Fitting a minibinder to the strands of an outer membrane protein

A beta-sheet surface that mixes aromatic rings with amides and charged groups poses an awkward chemical problem. A binder has to cover the greasy patches while offering partners to the polar groups it takes away from water. Here the target was a Sphingobacterium outer membrane protein with a beta-barrel domain, and the binder was a helical protein of 90 residues.

Target: MNKYIFSSFLILSASTVLAQQSKLFIEAGGSYQQFKDKRSEDFYNLSKTSVIDGNFGYQLSSHSAIGLRYAYETFNQKQDNRYVFHEFRSERSFKNITKTNNFGIFYRYYFREKESSKWNIFVEISPSFRKSKENIDELSSTYYNNAYDQPQNIVNIHIDRAFKTLDGSLSIGSSYQLNHNWALQLSLRSIMQIQHEFGDQKTTQYRFFEQILSNNFFSVQYQF

Starting binder: MSEKERKKRILLFQIWQRLMDAERSDEQGSRSILVSLSELLKQNLPFDPSDKELVEEFKEEFKKFAEEEMPDLPNLEEAYKAFEEVLKRL

The two are predicted to dock like this:
């Protein structure tokens, strides 16, 4: 058997695979959001959302890409609120930590007039499945307004629960090609969204162009 | 005021407080507060159909209080609707 014929076949086959690998890309990115409402010493509400994701994608054409997405999301909420109503005063402390694993696919369309364009606007649709674990701690004490050490009622709640959500979203973004392999991306995630939570109370939510500036997402792309 | 009535008024106040806190929160925070409210209701709900007048009286007192003391609360109408949903469980 001629070694050079077999070696040539292997080299030719490897070249074909490498040519297809030039269509593969990976991405990593994140976002951070904060909601704060502090109107007085009696009302404090703070929530924080952080997301880190990783994507593995394939460029179907100069315009279209498809891929897999994994995101790890954390939500932290704290409230310390006090109310007075008639003869009663209530003090409530609430804390919530929710951690989410988000598994999705995405389809991305690039608006390009030239294949070599450095700036590319894109839209993206992404169905995903989210698994969340929520931990809630709440302490609420009710007093007569003129009393300091004799609570009329104490509520102490601790909840550990898991829940699942089916999500469909539309996002818009911009990509800046640094060179043949690297791009920087900024996107507005979920400018339109459908969300359904499973459980005893089925809830479906629709969002259209709400809080779009608060959903900033920065990512880095590497194309093989 | 009887001990039984006092306990009912305290619980109504605690329900209202959580509804107002949910209205002040972002969407995810609101959902989590409502989960906690559901647990509160499961732990102790001392109301029965004979308490309907008491619950309506408290709702009107609370509406007046909120309009006088918290006029800039967003979406007071949604808070009233949520309180009506609690009343349906009675």
């Amino acid at each position: 058997m001629n070694k050079y014929i077999f070696s040539s076949f292997l080299i030719l086959s490897a070249s074909t695979v490498l040519a297809q690998q030039s269509k593969l890309f990976i991405e990593a990115g994140g976002s951070y959001q904060q909601f704060k409402d502090k109107r007085s010493e009696d009302f404090y509400n703070l929530s924080k959302t952080s997301v880190i994701d990783g994507n593995f994608g394939y460029q179907l054409s100069s315009h279209s890409a498809i891929g897999l997405r994994y995101a790890y999301e954390t939500f932290n909420q704290k409230q310390d609120n006090r109310y007075v109503f008639h003869e009663f005063r209530s003090e409530r402390s609430f804390k919530n930590i929710t951690k989410t694993n988000n598994f999705g696919i995405f389809y991305r369309y690039y608006f390009r007039e030239k294949e070599s364009s450095k700036w590319n606007i894109f839209v993206e649709i992404s169905p995903s499945f989210r698994k969340s674990k929520e931990n809630i701690d709440e302490l609420s004490s009710t007093y007569y307004n003129n009393a300091y050490d004799q609570p009329q009622n104490i509520v102490n709640i601790h909840i550990d629960r898991a829940f699942k959500t089916l999500d469909g979203s539309l996002s818009i973004g911009s990509s800046y090609q640094l060179n043949h392999n690297w791009a920087l991306q900024l996107s507005l995630r979920s400018i339109m969204q459908i969300q359904h939570e499973f459980g005893d109370q089925k809830t479906t939510q629709y969002r259209f162009f709400e809080q779009i500036l608060s959903n900033n997402f920065f990512s880095v792309q590497y194309q093989f | 005021m009887s001990e039984k009535e006092r306990k009912k008024r305290i619980l109504l106040f605690q329900i209202w407080q959580r509804l107002m806190d949910a209205e002040r929160s972002d969407e995810q925070g609101s959902r989590s507060i409502l989960v906690s409210l559901s647990e509160l209701l499961k732990q102790n709900l001392p109301f029965d159909p004979s308490d309907k007048e008491l619950v309506e009286e408290f709702k009107e007192e609370f509406k007046k209080f909120a309009e006088e003391e918290m006029p800039d609360l967003p979406n007071l109408e949604e808070a009233y609707k949520a309180f009506e949903e609690v009343l349906k469980r009675l």

All structures and binding outcomes were computed, not measured. Each candidate carried substitutions in the binder and was compared with the baseline, the best design up to that point.

When D21->N was applied, predicted binding stayed about the same. In helix 1, the aspartate had formed a salt bridge with target R92. Asparagine gave that up but kept the hydrogen bonds to target N81 and Y83 and reached F43, suggesting that the charge was dispensable. The starting design remained the baseline.

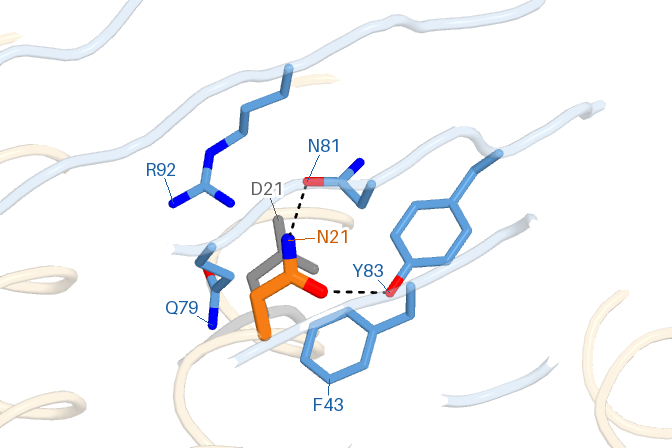
D21->N beside target F43, Q79, N81, Y83 and R92, with the old side chain gray, the new one orange and target residues blue. Only one of the repeated predictions is pictured each time, with dashes for its possible hydrogen bonds; the text goes by what most predictions agree on, which may be fewer bonds.

The candidate carrying W16->K/D21->N/L73->V outperformed the baseline in predicted binding. In helix 1, tryptophan had rested on target Y83, which lysine only grazed, while the new asparagine bonded to target Q79 and N81. Loop position 73 had no lasting contact either way. D21->N alone had been neutral, so the gain presumably needed at least one of the others. All three were carried forward.

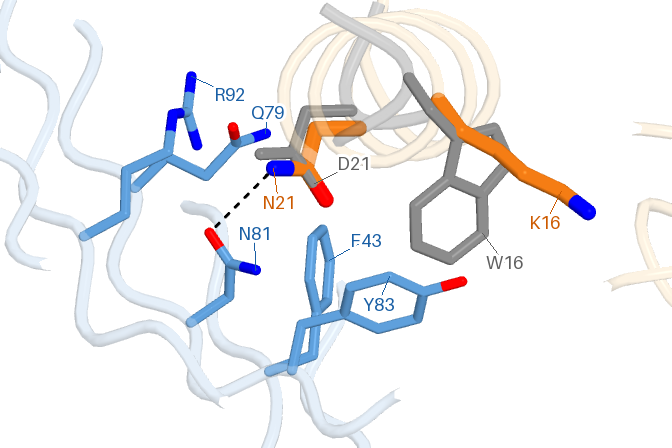
D21->N and W16->K near target F43, Q79, N81, Y83 and R92.

The predicted affinity of Q28->L/L40->Y/E69->V was lower than the baseline's. The new helix 2 side chains kept the old partners, target F75 and V155. Valine in the loop, however, lost glutamate's hydrogen bond to target H86 and its contact with F85, one plausible cost among the three changes.

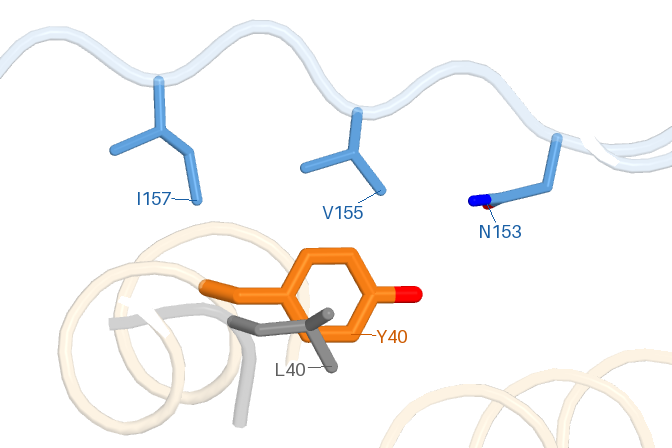
L40->Y beside target N153, V155 and I157.

Relative to the baseline, M20->G strengthened the predicted interaction. The helix 1 methionine had leaned on target Y83, and glycine made no stable contact. However, binder K16 now hydrogen-bonded to Y83, and binder R24 formed a salt bridge with target D37. Removing bulk may have let these neighbors settle, outweighing glycine's usual cost in a helix. This became the baseline.

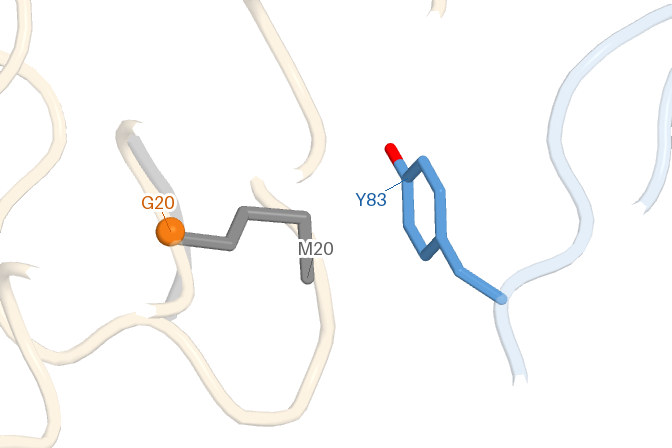
M20->G beside target Y83.

Q14->Y/R24->Y/I33->W was predicted to bind far less strongly. The original residues had supplied a hydrogen bond to target N153, the salt bridge to D37 and packing against F94, respectively. Three large rings may have crowded helices 1 and 2, but the complex could not be modelled reliably, so the cause remained unclear.

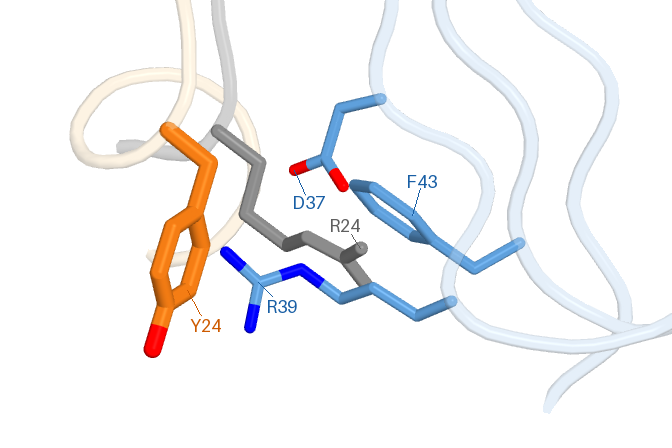
R24->Y near target D37, R39 and F43.

With K16->Y, predicted binding weakened sharply. Lysine had hydrogen-bonded to target Y83 and lain against F85, whereas tyrosine held on to neither. A flexible chain with a polar tip seemed to suit this spot better than a rigid ring, despite the aromatic surroundings.

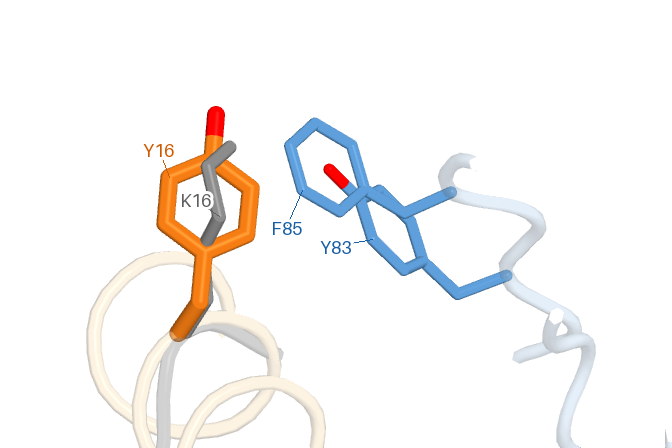
K16->Y near target Y83 and F85.

The D26->E candidate underperformed the baseline in the predictions. In the loop between helices 1 and 2, glutamate still touched target F35 and F75 but lost aspartate's hydrogen bond to S47. The charge was unchanged, so the extra methylene probably put the carboxylate out of position.

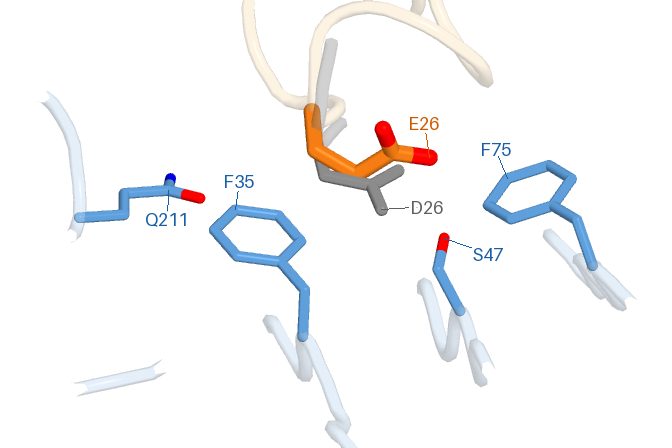
D26->E among target F35, S47, F75 and Q211.

The modelled affinity of R6->M/R24->I/I33->A was lower. Methionine in helix 1 traded a hydrogen bond to target Q152 for contact with Y144. Isoleucine stayed against target R39 and F43 but could not pair with D37, and alanine scarcely reached F94. Any of these losses could have contributed.

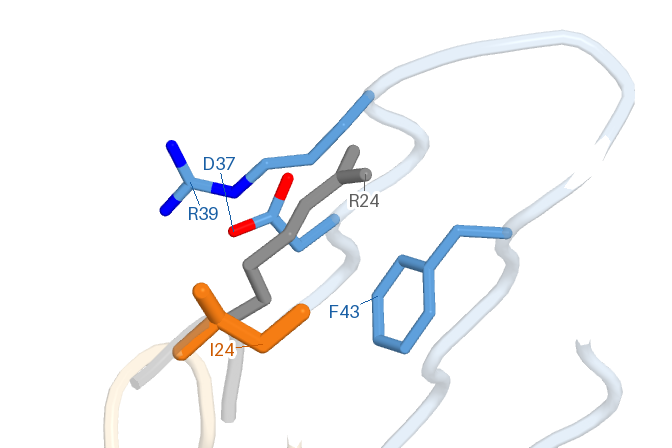
R24->I near target D37, R39 and F43.

Q14->H made the predicted interaction much weaker. Histidine preserved glutamine's hydrogen bond to target N153, so the local contact did not explain the drop. Binder R6, R9 and K16 each lost a contact, hinting that the ring disturbed the seating of helix 1.

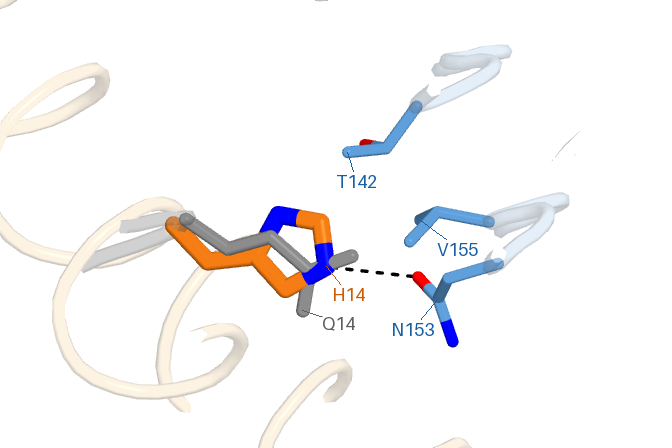
Q14->H near target T142, N153 and V155.

F13->M/S25->V/R31->H was expected to bind far more weakly than the baseline. In helix 1, methionine kept most of phenylalanine's contacts, including the target's aromatic Y83, F85 and F88, but lost target R89. Valine could not make the loop serine's hydrogen bonds to target Q77 and Q79. In helix 2, histidine replaced a salt bridge to target E197 with hydrogen bonds to E197 and R161. The effects could not be separated.

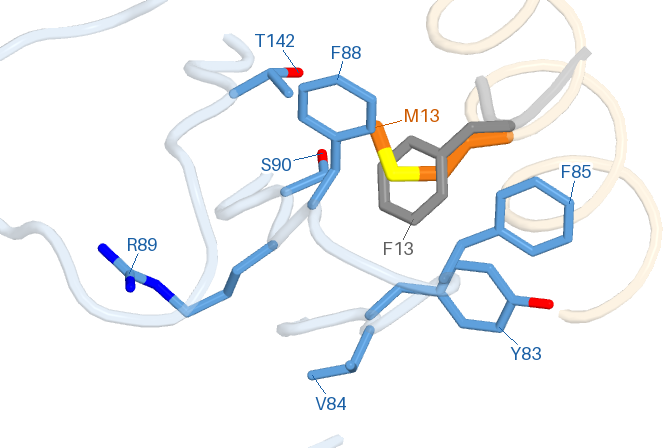
F13->M among target Y83, V84, F85, F88, R89, S90 and T142.

When E27->Q/Q28->E/K42->R was applied to helix 2, predicted binding weakened. The new glutamine settled against target R207, glutamate stayed on F75, and position 42 remained out of contact. A charge beside a phenyl ring may have been unfavorable, and binder R31 also lost its salt bridge to target E197.

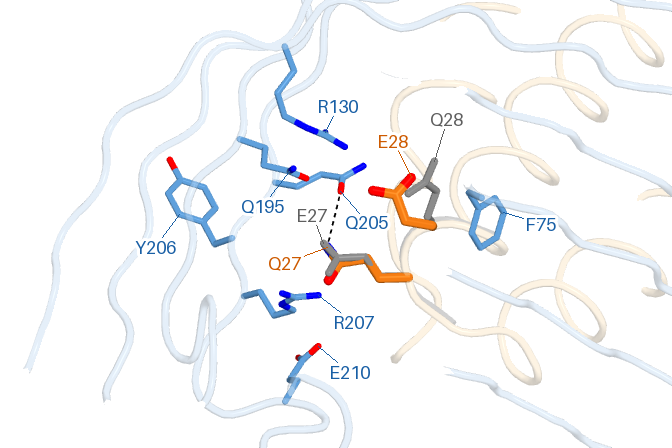
E27->Q and Q28->E with target residues including F75, Q205 and R207.

Carrying E39->A, the binder fell below the baseline in predicted binding. This helix 2 glutamate had lain across target I157 and I159, while alanine reached only I157. The longer side chain's methylenes had probably served as a small hydrophobic surface.

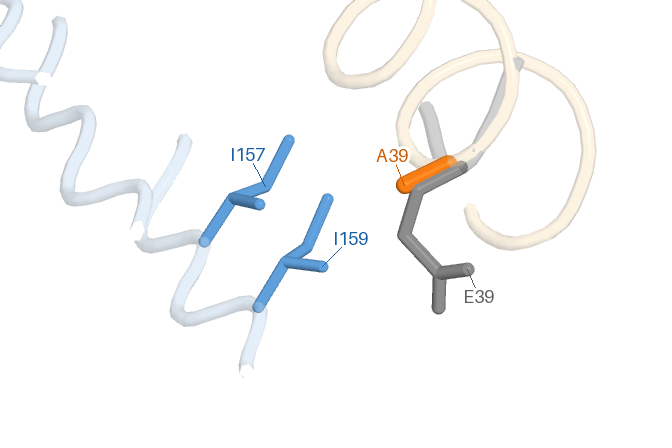
E39->A beside target I157 and I159.

The predicted affinity of E68->D was about the same as the baseline's. Neither acid held a contact with the target from this loop, which probably explained the tolerance. The substitution was not kept.

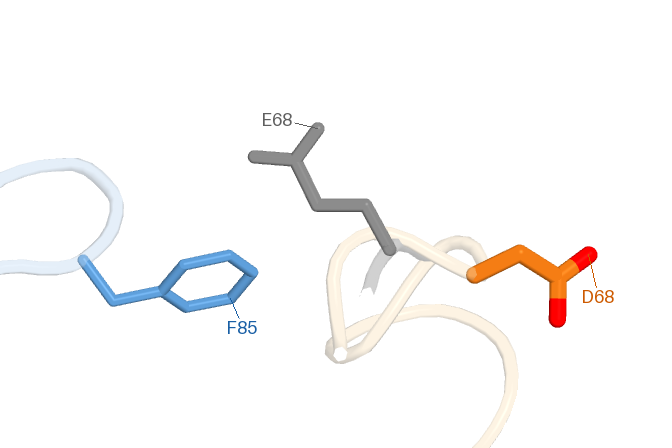
E68->D near target F85.

R18->K/R31->Q/I33->R greatly weakened the modelled interaction. In helix 1, lysine kept the salt bridge to target E138 but lost the hydrogen bond to S140 and the packing on R92. Glutamine exchanged the salt bridge to target E197 for a hydrogen bond to T203, and the new arginine lost hold of F94. Binder F13 also shed several contacts, suggesting a wider disruption.

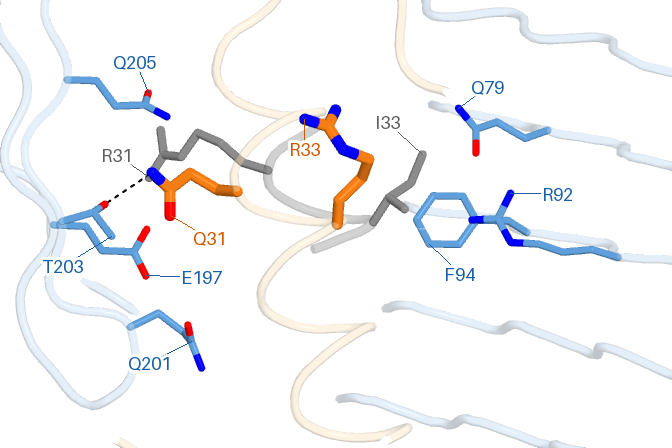
R31->Q and I33->R with target residues including R92, F94, E197, T203 and Q205.

R6->M/R9->A/E39->Q was predicted to bind less strongly. Methionine and alanine both touched target F88, but the arginines' hydrogen bonds to target Q152 and H86 and salt bridge to E87 were gone. Glutamine still covered target I157 and I159, making the polar losses in helix 1 the likelier, though unproven, cause.

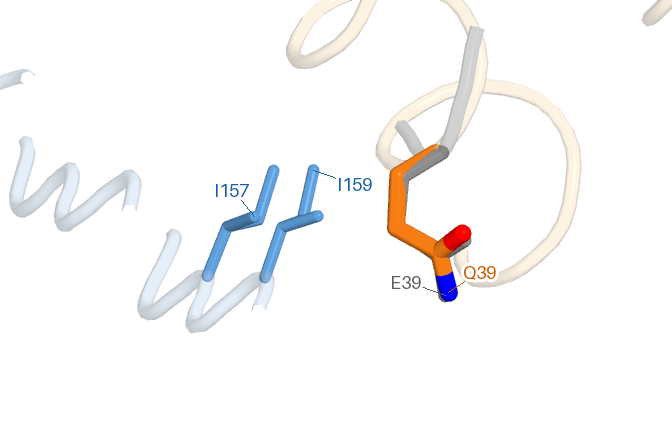
E39->Q beside target I157 and I159.

With E67->M, predicted binding was essentially unchanged. The loop glutamate had only brushed target F85 and H86, and methionine found no lasting contact, so the added hydrophobicity apparently went unused. The baseline stood.

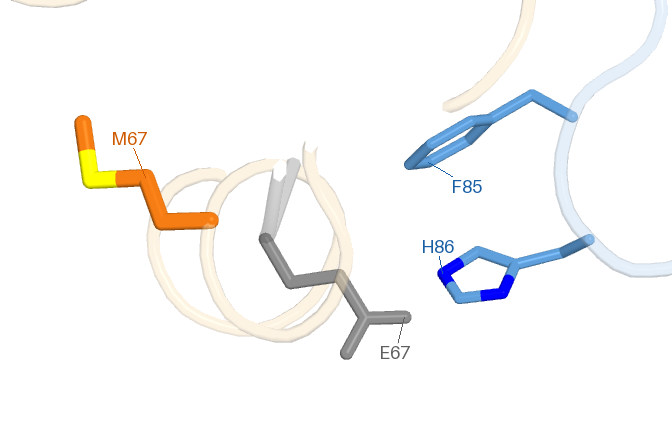
E67->M near target F85 and H86.

The F65->H candidate trailed the baseline in predicted binding. From helix 3, phenylalanine had packed against target F85 and H86, and histidine lost both contacts. The smaller, more polar ring was probably a poorer cover for this patch.

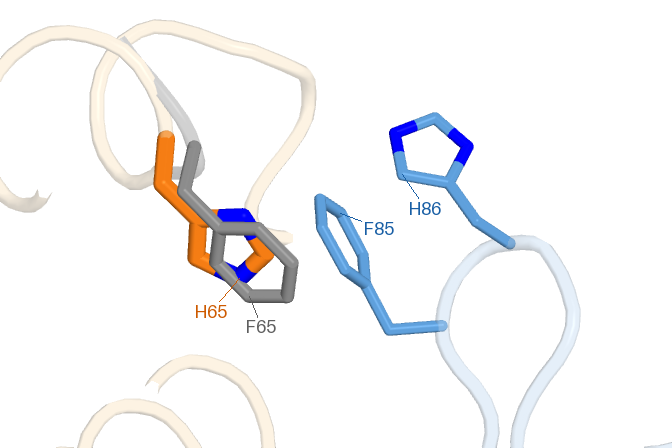
F65->H near target F85 and H86.

The best design overall therefore carried W16->K/M20->G/D21->N/L73->V. It was predicted to bind far better than the starting design, with a confidently modelled interface.

Final binder: MSEKERKKRILLFQIKQRLGNAERSDEQGSRSILVSLSELLKQNLPFDPSDKELVEEFKEEFKKFAEEEMPDVPNLEEAYKAFEEVLKRL

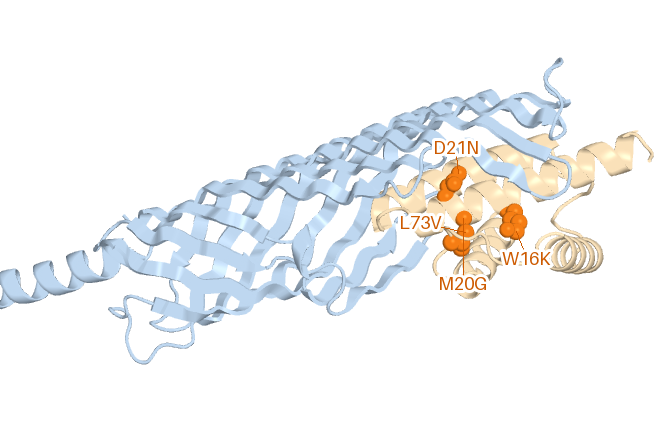
The final complex, with the target pale blue, the binder pale orange and side chains that differ from the start shown as orange spheres.

The predictions favored a binder that covered the target's hydrophobic patches and placed polar groups precisely around them. Single substitutions gave the clearest guidance. Near target Y83 and F85, they favored lysine over tyrosine at binder position 16, glycine over methionine at 20, and phenylalanine over histidine at 65. They also favored glutamine at 14 beside target N153, a short aspartate at 26 for target S47, and more reach than alanine at 39, across target I157 and I159. Position 21 accepted either aspartate or asparagine as a partner for target N81.

Other preferences rested on grouped substitutions and were less certain. These included binder F13 in the target's aromatic cluster, I33 against target F94, and S25 bonding to target Q77 and Q79. Binder arginines at 9, 18, 24 and 31 paired with target E87, E138, D37 and E197, respectively, and the one at 6 bonded to target Q152. On this evidence, the changes to avoid were new rings at 14 or 16 and substitutions that stripped away these polar partners, while the changes tried at loop positions 67 and 68 made little predicted difference.